Designing a minibinder against the UPF0102 protein BWY60_00855

Here is our target, BWY60_00855 from the Terrabacteria group: MKTSAKLLGTIGEQKSCDYLTEDGYEILEKNYRCKFGEIDIIAKKGGLIIFIEVKTRSKNNFCEPEESVNDFKIRHIRNCANYYIQQKELGDYEFNFDVISIIVKDKTMSLKHFRNCNI

And here is the starting binder, 84 residues long: EFFTLEEMTEYFKEQGQLFAVMIILDPEDPDKSYIELIIFDKDPNGELAFMADRRIAYDPKTKTFSKEQVKEALEEYRKEKAAQ

Co-folded model of the target and the binder:
């Protein structure tokens, strides 16, 4: 079976939300968009809000997710997160940027959650 | 009692069902890691979609999966689908 880019994106987002929910997070937003950009998932656990980038790759070529995120995307995510924080008046929370990496090879997939990435 | 991935692939082919195996890893807490069976089917638009998942037991020494849990997951999916 050959997995399409659309299916990979859907799997990535849905499985990421399921994983986060089981780990005790509340999903606040999926595919949040604002004038500065887009954030794949915004979630909360206690006094911590995390802004999550979901990365899905279909090849065996793997590298650390934070090494593959370019400066322009980082700025857009940061600006979008700041806008969200302001609009929802979340100044009393702590914030992290996380990456969820999904690697697909044949009939196997792996999901890894990298916490507190330097974005 | 257990499928290899190859045996599991043949089983699902015989069942006419598409599947994948997903490994959920937490690099900061490896004890939270687990394995899921992922079931694919066509959605109402005829597009291949993720339709169901279920945790299944995996033996990392033999790289095999519990036959009982795999079969139960497929039966539960089919029961849910038939009830729709």
């Amino acid at each position: 079976m050959k997995t399409s880019a659309k299916l990979l994106g859907t799997i990535g987002e849905q499985k990421s939300c399921d994983y986060l929910t089981e780990d005790g997070y509340e999903i606040l937003e999926k595919n949040y968009r604002c004038k500065f950009g887009e954030i794949d998932i915004i979630a909360k656990k206690g006094g911590l809000i995390i802004f999550i980038e979901v990365k899905t790759r279909s090849k065996n070529n793997f590298c650390e997710p934070e090494e593959s995120v370019n400066d322009f995307k980082i700025r857009h995510i940061r600006n979008c997160a700041n806008y969200y924080i302001q609009q929802k008046e979340l100044g009393d929370y702590e914030f992290n940027f996380d990456v969820i990496s999904i690697i697909v090879k044949d009939k196997t997939m792996s999901l890894k959650h990298f916490r507190n990435c330097n974005i | 009692e257990f499928f290899t991935l190859e045996e599991m692939t043949e089983y699902f082919k015989e069942q006419g069902q598409l599947f994948a195996v997903m490994i959920i890893l937490d690099p900061e807490d490896p004890d939270k890691s687990y394995i899921e069976l992922i079931i694919f089917d066509k959605d109402p638009n005829g597009e291949l979609a993720f339709m169901a998942d279920r945790r299944i037991a995996y033996d990392p020494k033999t790289k095999t999966f519990s036959k009982e849990q795999v079969k139960e997951a497929l039966e539960e999916y089919r029961k849910e689908k038939a009830a729709q």

The site combines a helical stretch of the target, roughly K6 to E22, with a strand around T108 to K112. The binder's first strand pairs with that strand through backbone hydrogen bonds, while its second and third strands face the helix. All structures and binding effects here are computed, and none has been tested by experiment. Each trial edits the best design so far, which we call the baseline.

Trial 1. With A20V+I23K, in the first strand, predicted binding is improved. Alanine only grazes target K107 and M109, whereas valine rests against both, plausibly filling spare room. K23 keeps the backbone bonds to target M109 and L111 and the contact with S110. Binder F40 and F50 lose some contacts, and we cannot separate the two edits. Both enter the baseline.

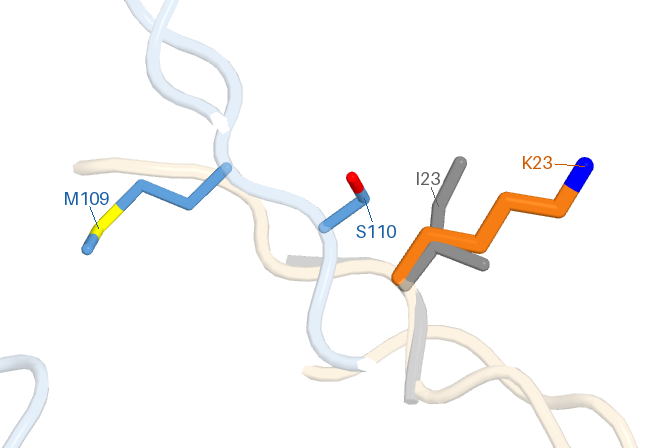
I23K beside target M109 and S110, with the old side chain gray, the new one orange and target residues blue. The close-ups each come from a single predicted structure, whose polar contacts are dashed; the description keeps to bonds found in a majority of the models.

Trial 2. F19I+E28L+L48E greatly reduces predicted binding. Isoleucine in the first strand hardly reaches target K107, where the ring used to lie. Loop residue L48 covered target L7, T10 and I11, a mostly nonpolar patch that glutamate abandons. These losses probably outweigh the new contact of L28 with target R115.

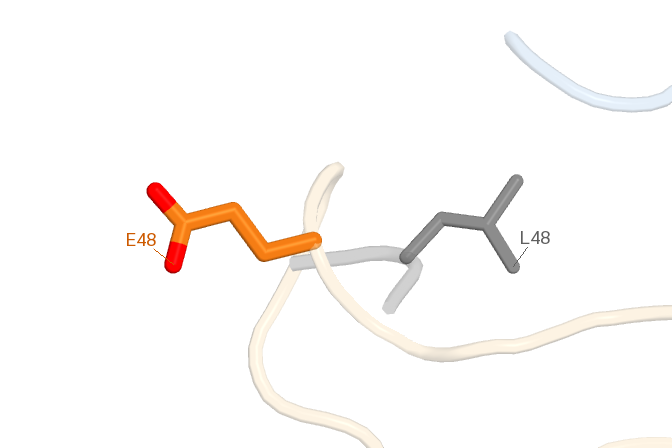
L48E, with the old binder laid onto the new pose and no target residue near enough to draw.

Trial 3. For K23Q+E36K+G46H+D53I, predicted binding is sharply reduced. Q23 keeps its contacts, and H46 finds no steady partner in its loop. E36 and D53, in the second and third strands, both give up salt bridges to target K15, although K36 forms one with target E22. Leaving K15 without a polar partner may be the cost.

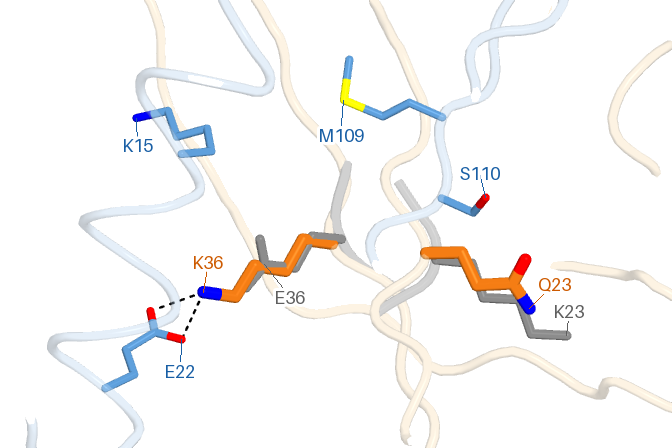
K23Q and E36K with target K15, E22, M109 and S110.

Trial 4. L5W+F19V leaves predicted binding much reduced. Tryptophan, in the binder's first helix, gains contact with target K107 and T108, but valine at 19 scarcely meets K107, and binder P27 loses target F114. Again we suspect the missing ring.

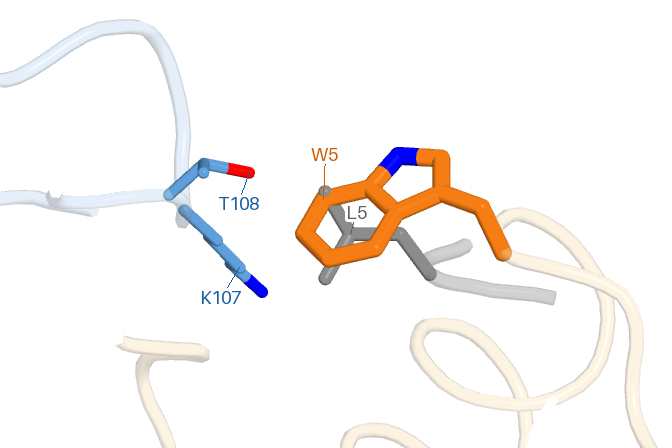
L5W with target K107 and T108.

Trial 5. Under E28Q+E36R, predicted binding is essentially unchanged, so the baseline stays. Position 36 trades its salt bridge with target K15 for one with E22, while Q28 and binder D26 let go of target R115. A positive charge at 36 is thus tolerated here, perhaps because binder D53 still serves K15.

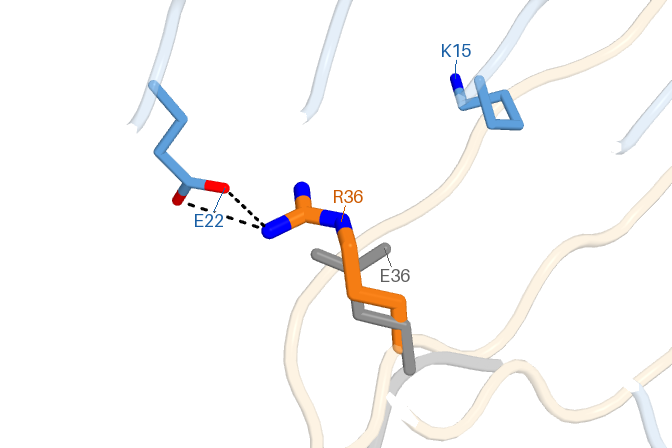
E36R with target K15 and E22.

Trial 6. K23L+L25P+F40I+D53F brings a large reduction in predicted binding. Proline has no backbone NH, and position 25 loses its hydrogen bond to target L111, a likely problem for strand pairing. I40 leaves target L7 and I11, and F53 replaces the salt bridge to K15 with nonpolar contact. L23 holds its bonds, but the whole pose shifts.

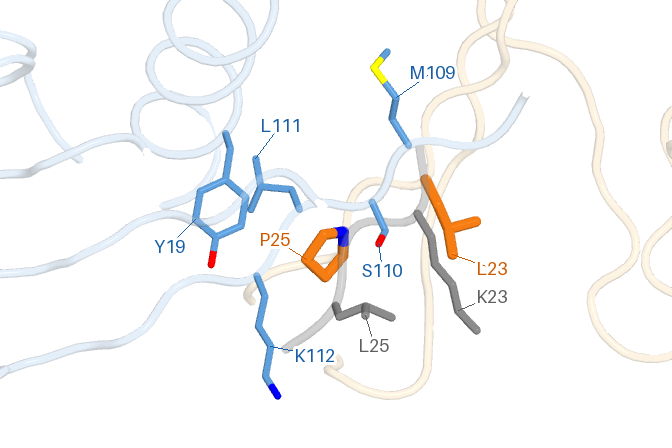
K23L and L25P with target Y19 and M109 through K112.

Trial 7. With V21W+M22I, predicted binding is strongly reduced, and the binder cannot be placed reliably. In the baseline, V21 bonds to the backbone of target K107 and M109, and M22 reaches K15, M109 and L111. Tryptophan's bulk or isoleucine's shorter reach could upset this central stretch.

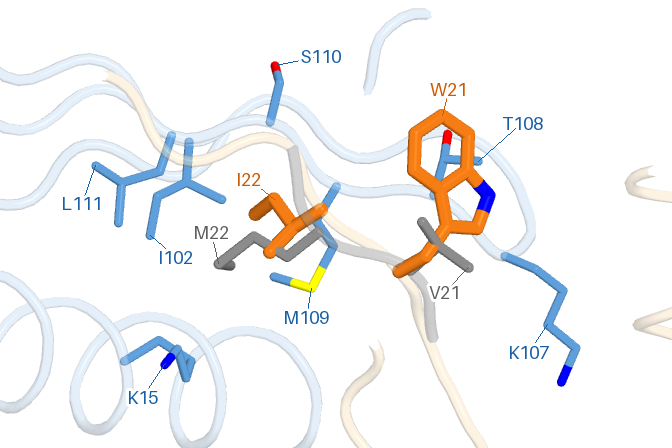
M22I and V21W laid onto the earlier pose, with target K15, I102 and K107 through L111.

Trial 8. V20L+M51D leaves predicted binding about unchanged. Leucine gives up target M109 but reaches L8 and I11, while aspartate in the third strand loses methionine's contacts with I11 and Q14. The effects may cancel, or both may be small. We keep neither edit.

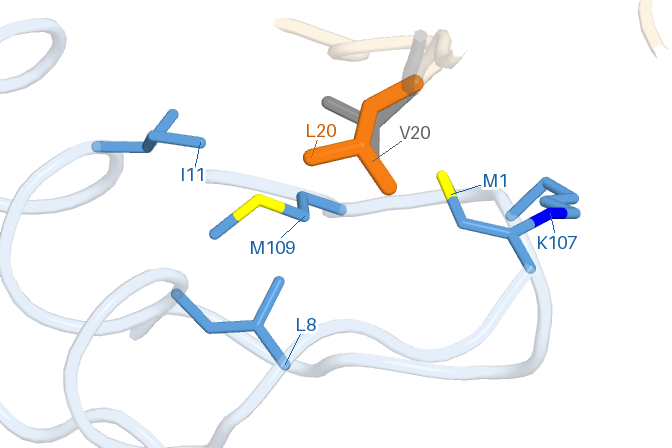
V20L with target L8, I11, K107 and M109.

Trial 9. After L25Q+D53T, predicted binding is again effectively unchanged, and the baseline stands. Q25 preserves the backbone bond to target L111 and the contact with K112. T53 merely brushes target K15, but losing that salt bridge may be offset by removing a negative charge near target D18.

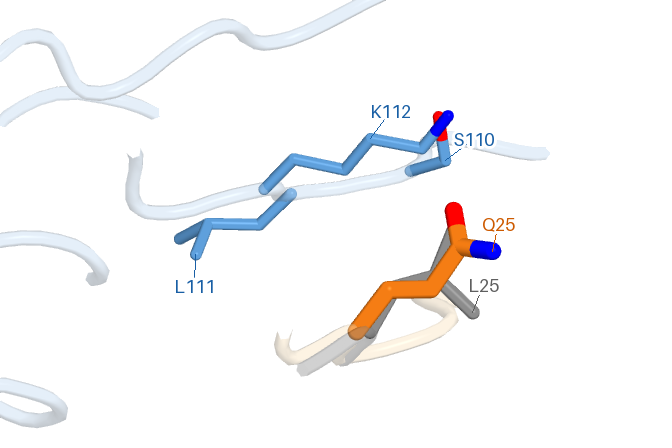
L25Q with target S110, L111 and K112.

Trial 10. V21L+I24V+F40N reduces predicted binding substantially. L21 retains its backbone bonds, while V24 keeps target Y19 but loses L111. N40 makes only faint contact with target L7 and I11, and a small polar amide seems a poor cover for such greasy residues.

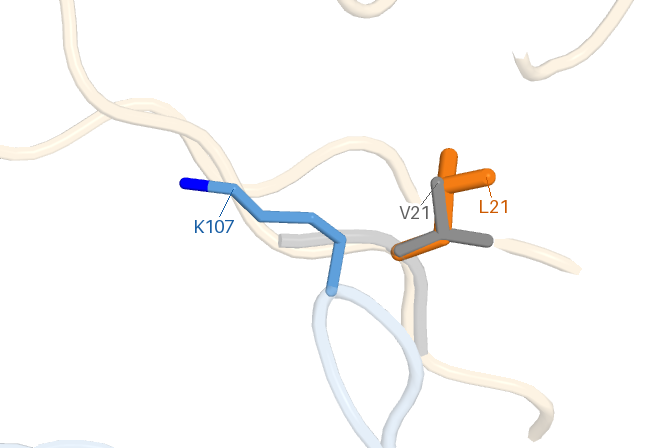
V21L with target K107.

Trial 11. For F19S+V20R+F40N, predicted binding is greatly reduced, with no dependable pose to inspect. Three nonpolar side chains that met target K107, M109, L7 and I11 turn polar together. Arginine might also be repelled by K107.

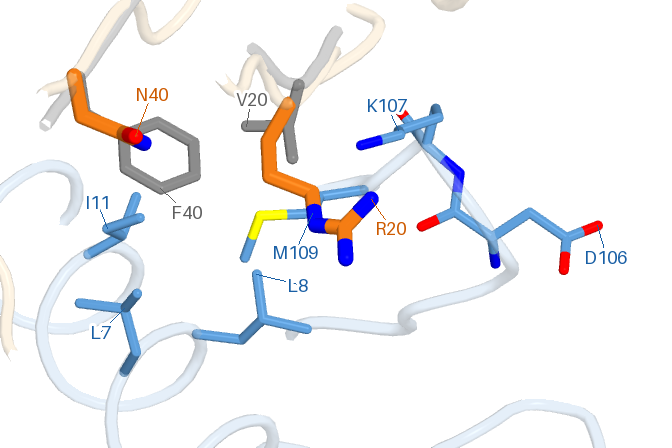
V20R and F40N laid onto the earlier pose, with target L7, L8, I11, K107 and M109.

Trial 12. L5N+F19K also reduces predicted binding heavily, and the binder's placement is uncertain. L5 had little contact with the target, so suspicion falls on swapping a ring for a positive charge beside target K107. An effect on the binder's own fold is also possible.

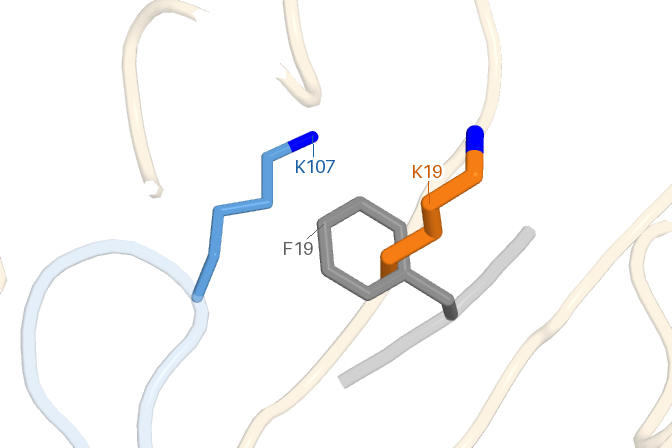
F19K with target K107.

Trial 13. With F19E+D26W+I38Y, predicted binding is far reduced, and no trustworthy complex emerges. The edits remove the ring beside target K107 and the salt bridge to R115, and enlarge a second-strand residue facing I11 and K15. A charge complementary to K107 does not rescue this combination.

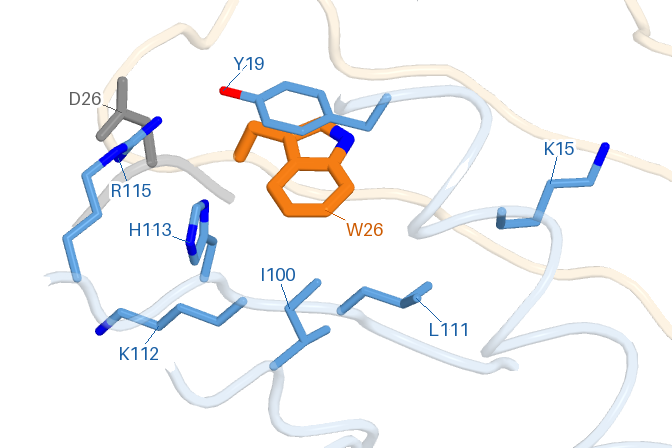
D26W with nearby target residues, including Y19, L111, H113 and R115.

Trial 14. E36Q+F40I+M51F leaves predicted binding roughly unchanged, and nothing carries forward. Q36 still hydrogen-bonds to target K15, and I40 holds L7 though not I11. F51 makes no lasting contact, but binder F50 picks up target Q14. Position 40 can apparently do without a ring, so F40I alone is unlikely to explain trial 6.

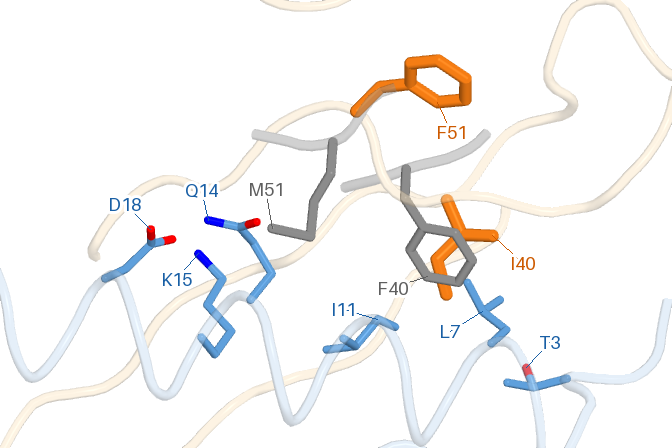
F40I and M51F with target T3, L7, I11, Q14, K15 and D18.

Trial 15. K42Q+E47D+D53S gives improved predicted binding. Q42, in the second strand, still touches target L7, and loop residue D47 keeps the salt bridge to K6. S53 hydrogen-bonds to target K15 without placing a negative charge near D18, which may account for the gain, although no edit is tested alone. All three join the baseline.

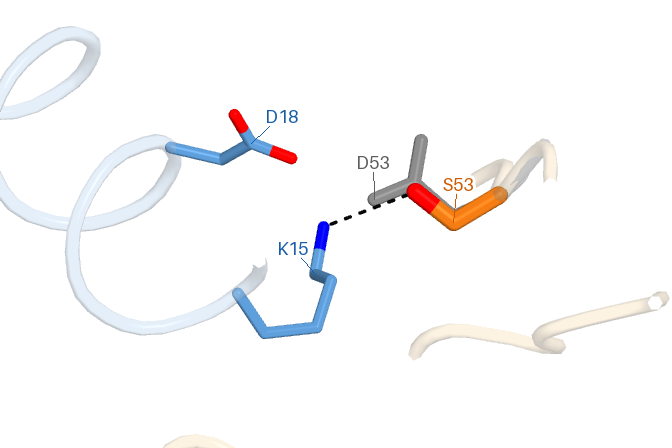
D53S with target K15 and D18.

Trial 16. Under I24V+L25V+D47E, predicted binding is practically unchanged, so the baseline holds. V24 loses target L111, V25 keeps its backbone bond, and E47 drops the salt bridge to K6. These losses appear affordable, which points to the other two edits in trial 10.

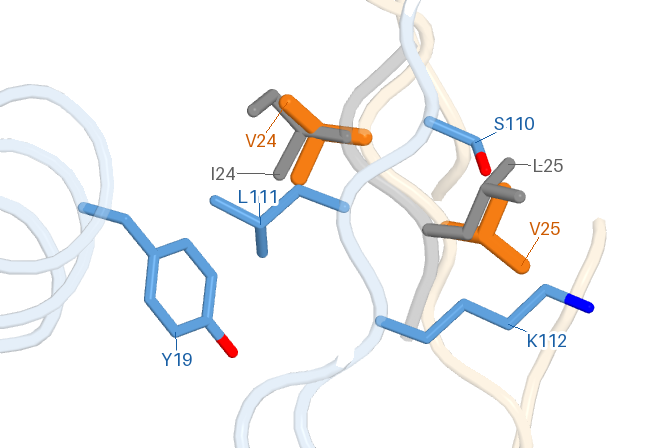
L25V and I24V with target Y19, S110, L111 and K112.

Trial 17. L25D+F40Q+G46Y+R55N causes a steep reduction in predicted binding, leaving no credible pose. Position 40 again turns polar over target L7 and I11, and R55's salt bridge to E22 is removed. Aspartate suits strands poorly, and tyrosine may strain a glycine loop, so several causes are possible.

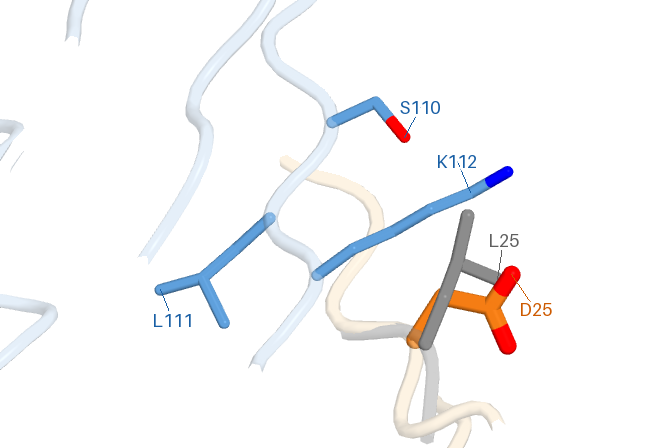
L25D with target S110, L111 and K112.

Trial 18. With F19H+V21I+K23E+L25G, predicted binding is nearly unchanged, and we keep the baseline. The backbone bonds all survive, even with glycine at 25, though contact with target K112 and the salt bridges to R115 and E22 disappear. H19 touches target K107 only lightly, so that contact cannot fully explain the earlier results at 19. A flat ring may matter in itself.

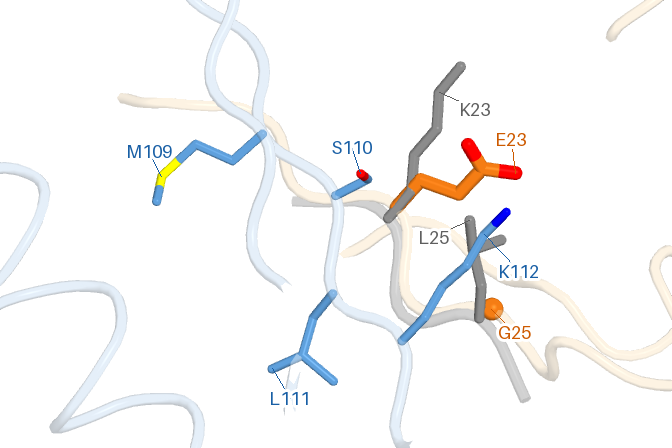
K23E and L25G with target M109 through K112.

Trial 19. For E1Q+M22F+E36D+I38V, predicted binding is improved. F22 retains target K15, M109 and L111 and adds I102, plausibly filling the space between helix and strand. The shorter D36 keeps the salt bridge to K15 without crowding target E22. V38 gives up I11, and Q1 stays off the interface. The credit cannot be divided, and all four edits carry forward.

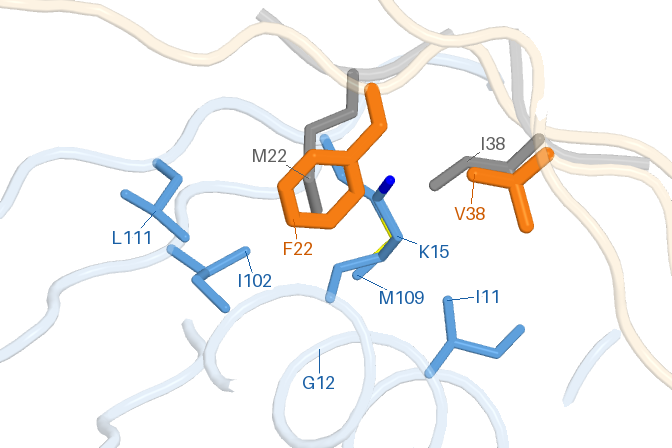
M22F and I38V with target I11, K15, I102, M109 and L111.

The best design combines trials 1, 15 and 19, and its predicted binding is greatly improved over the start: QFFTLEEMTEYFKEQGQLFVVFKILDPEDPDKSYIDLVIFDQDPNGDLAFMASRRIAYDPKTKTFSKEQVKEALEEYRKEKAAQ

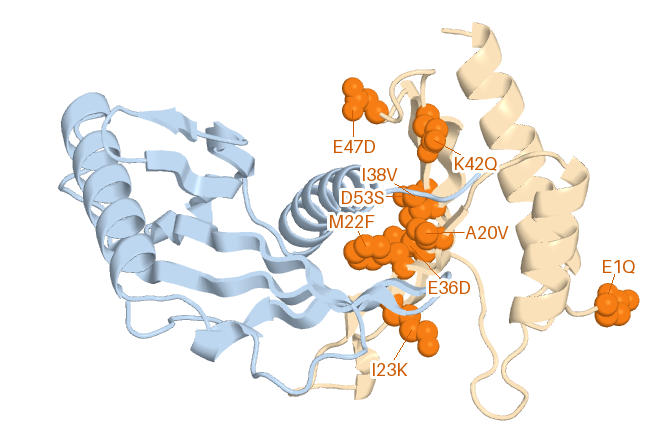
The final complex, with the target pale blue, the binder pale orange and changed side chains as orange spheres.

So what does this target want? Since the edits come in groups, these preferences are inferences. The predictions favor an unbroken binder strand from 21 to 25, paired with target K107, M109 and L111. Along it they favor a ring at 19, a medium nonpolar residue at 20, valine or isoleucine at 21, and phenylalanine at 22. Positions 23 and 25 accept varied side chains.

Against the helix, they favor nonpolar residues at 40 and 48 to cover target L7 and its neighbors. Target K15 is best served by short polar partners, aspartate at 36 and serine at 53, clear of target D18 and E22. The outer salt bridges appear dispensable. The predictions argue against proline or aspartate at 25, ringless residues at 19, tryptophan at 21, polar residues at 40 or 48, and nonpolar ones at 53.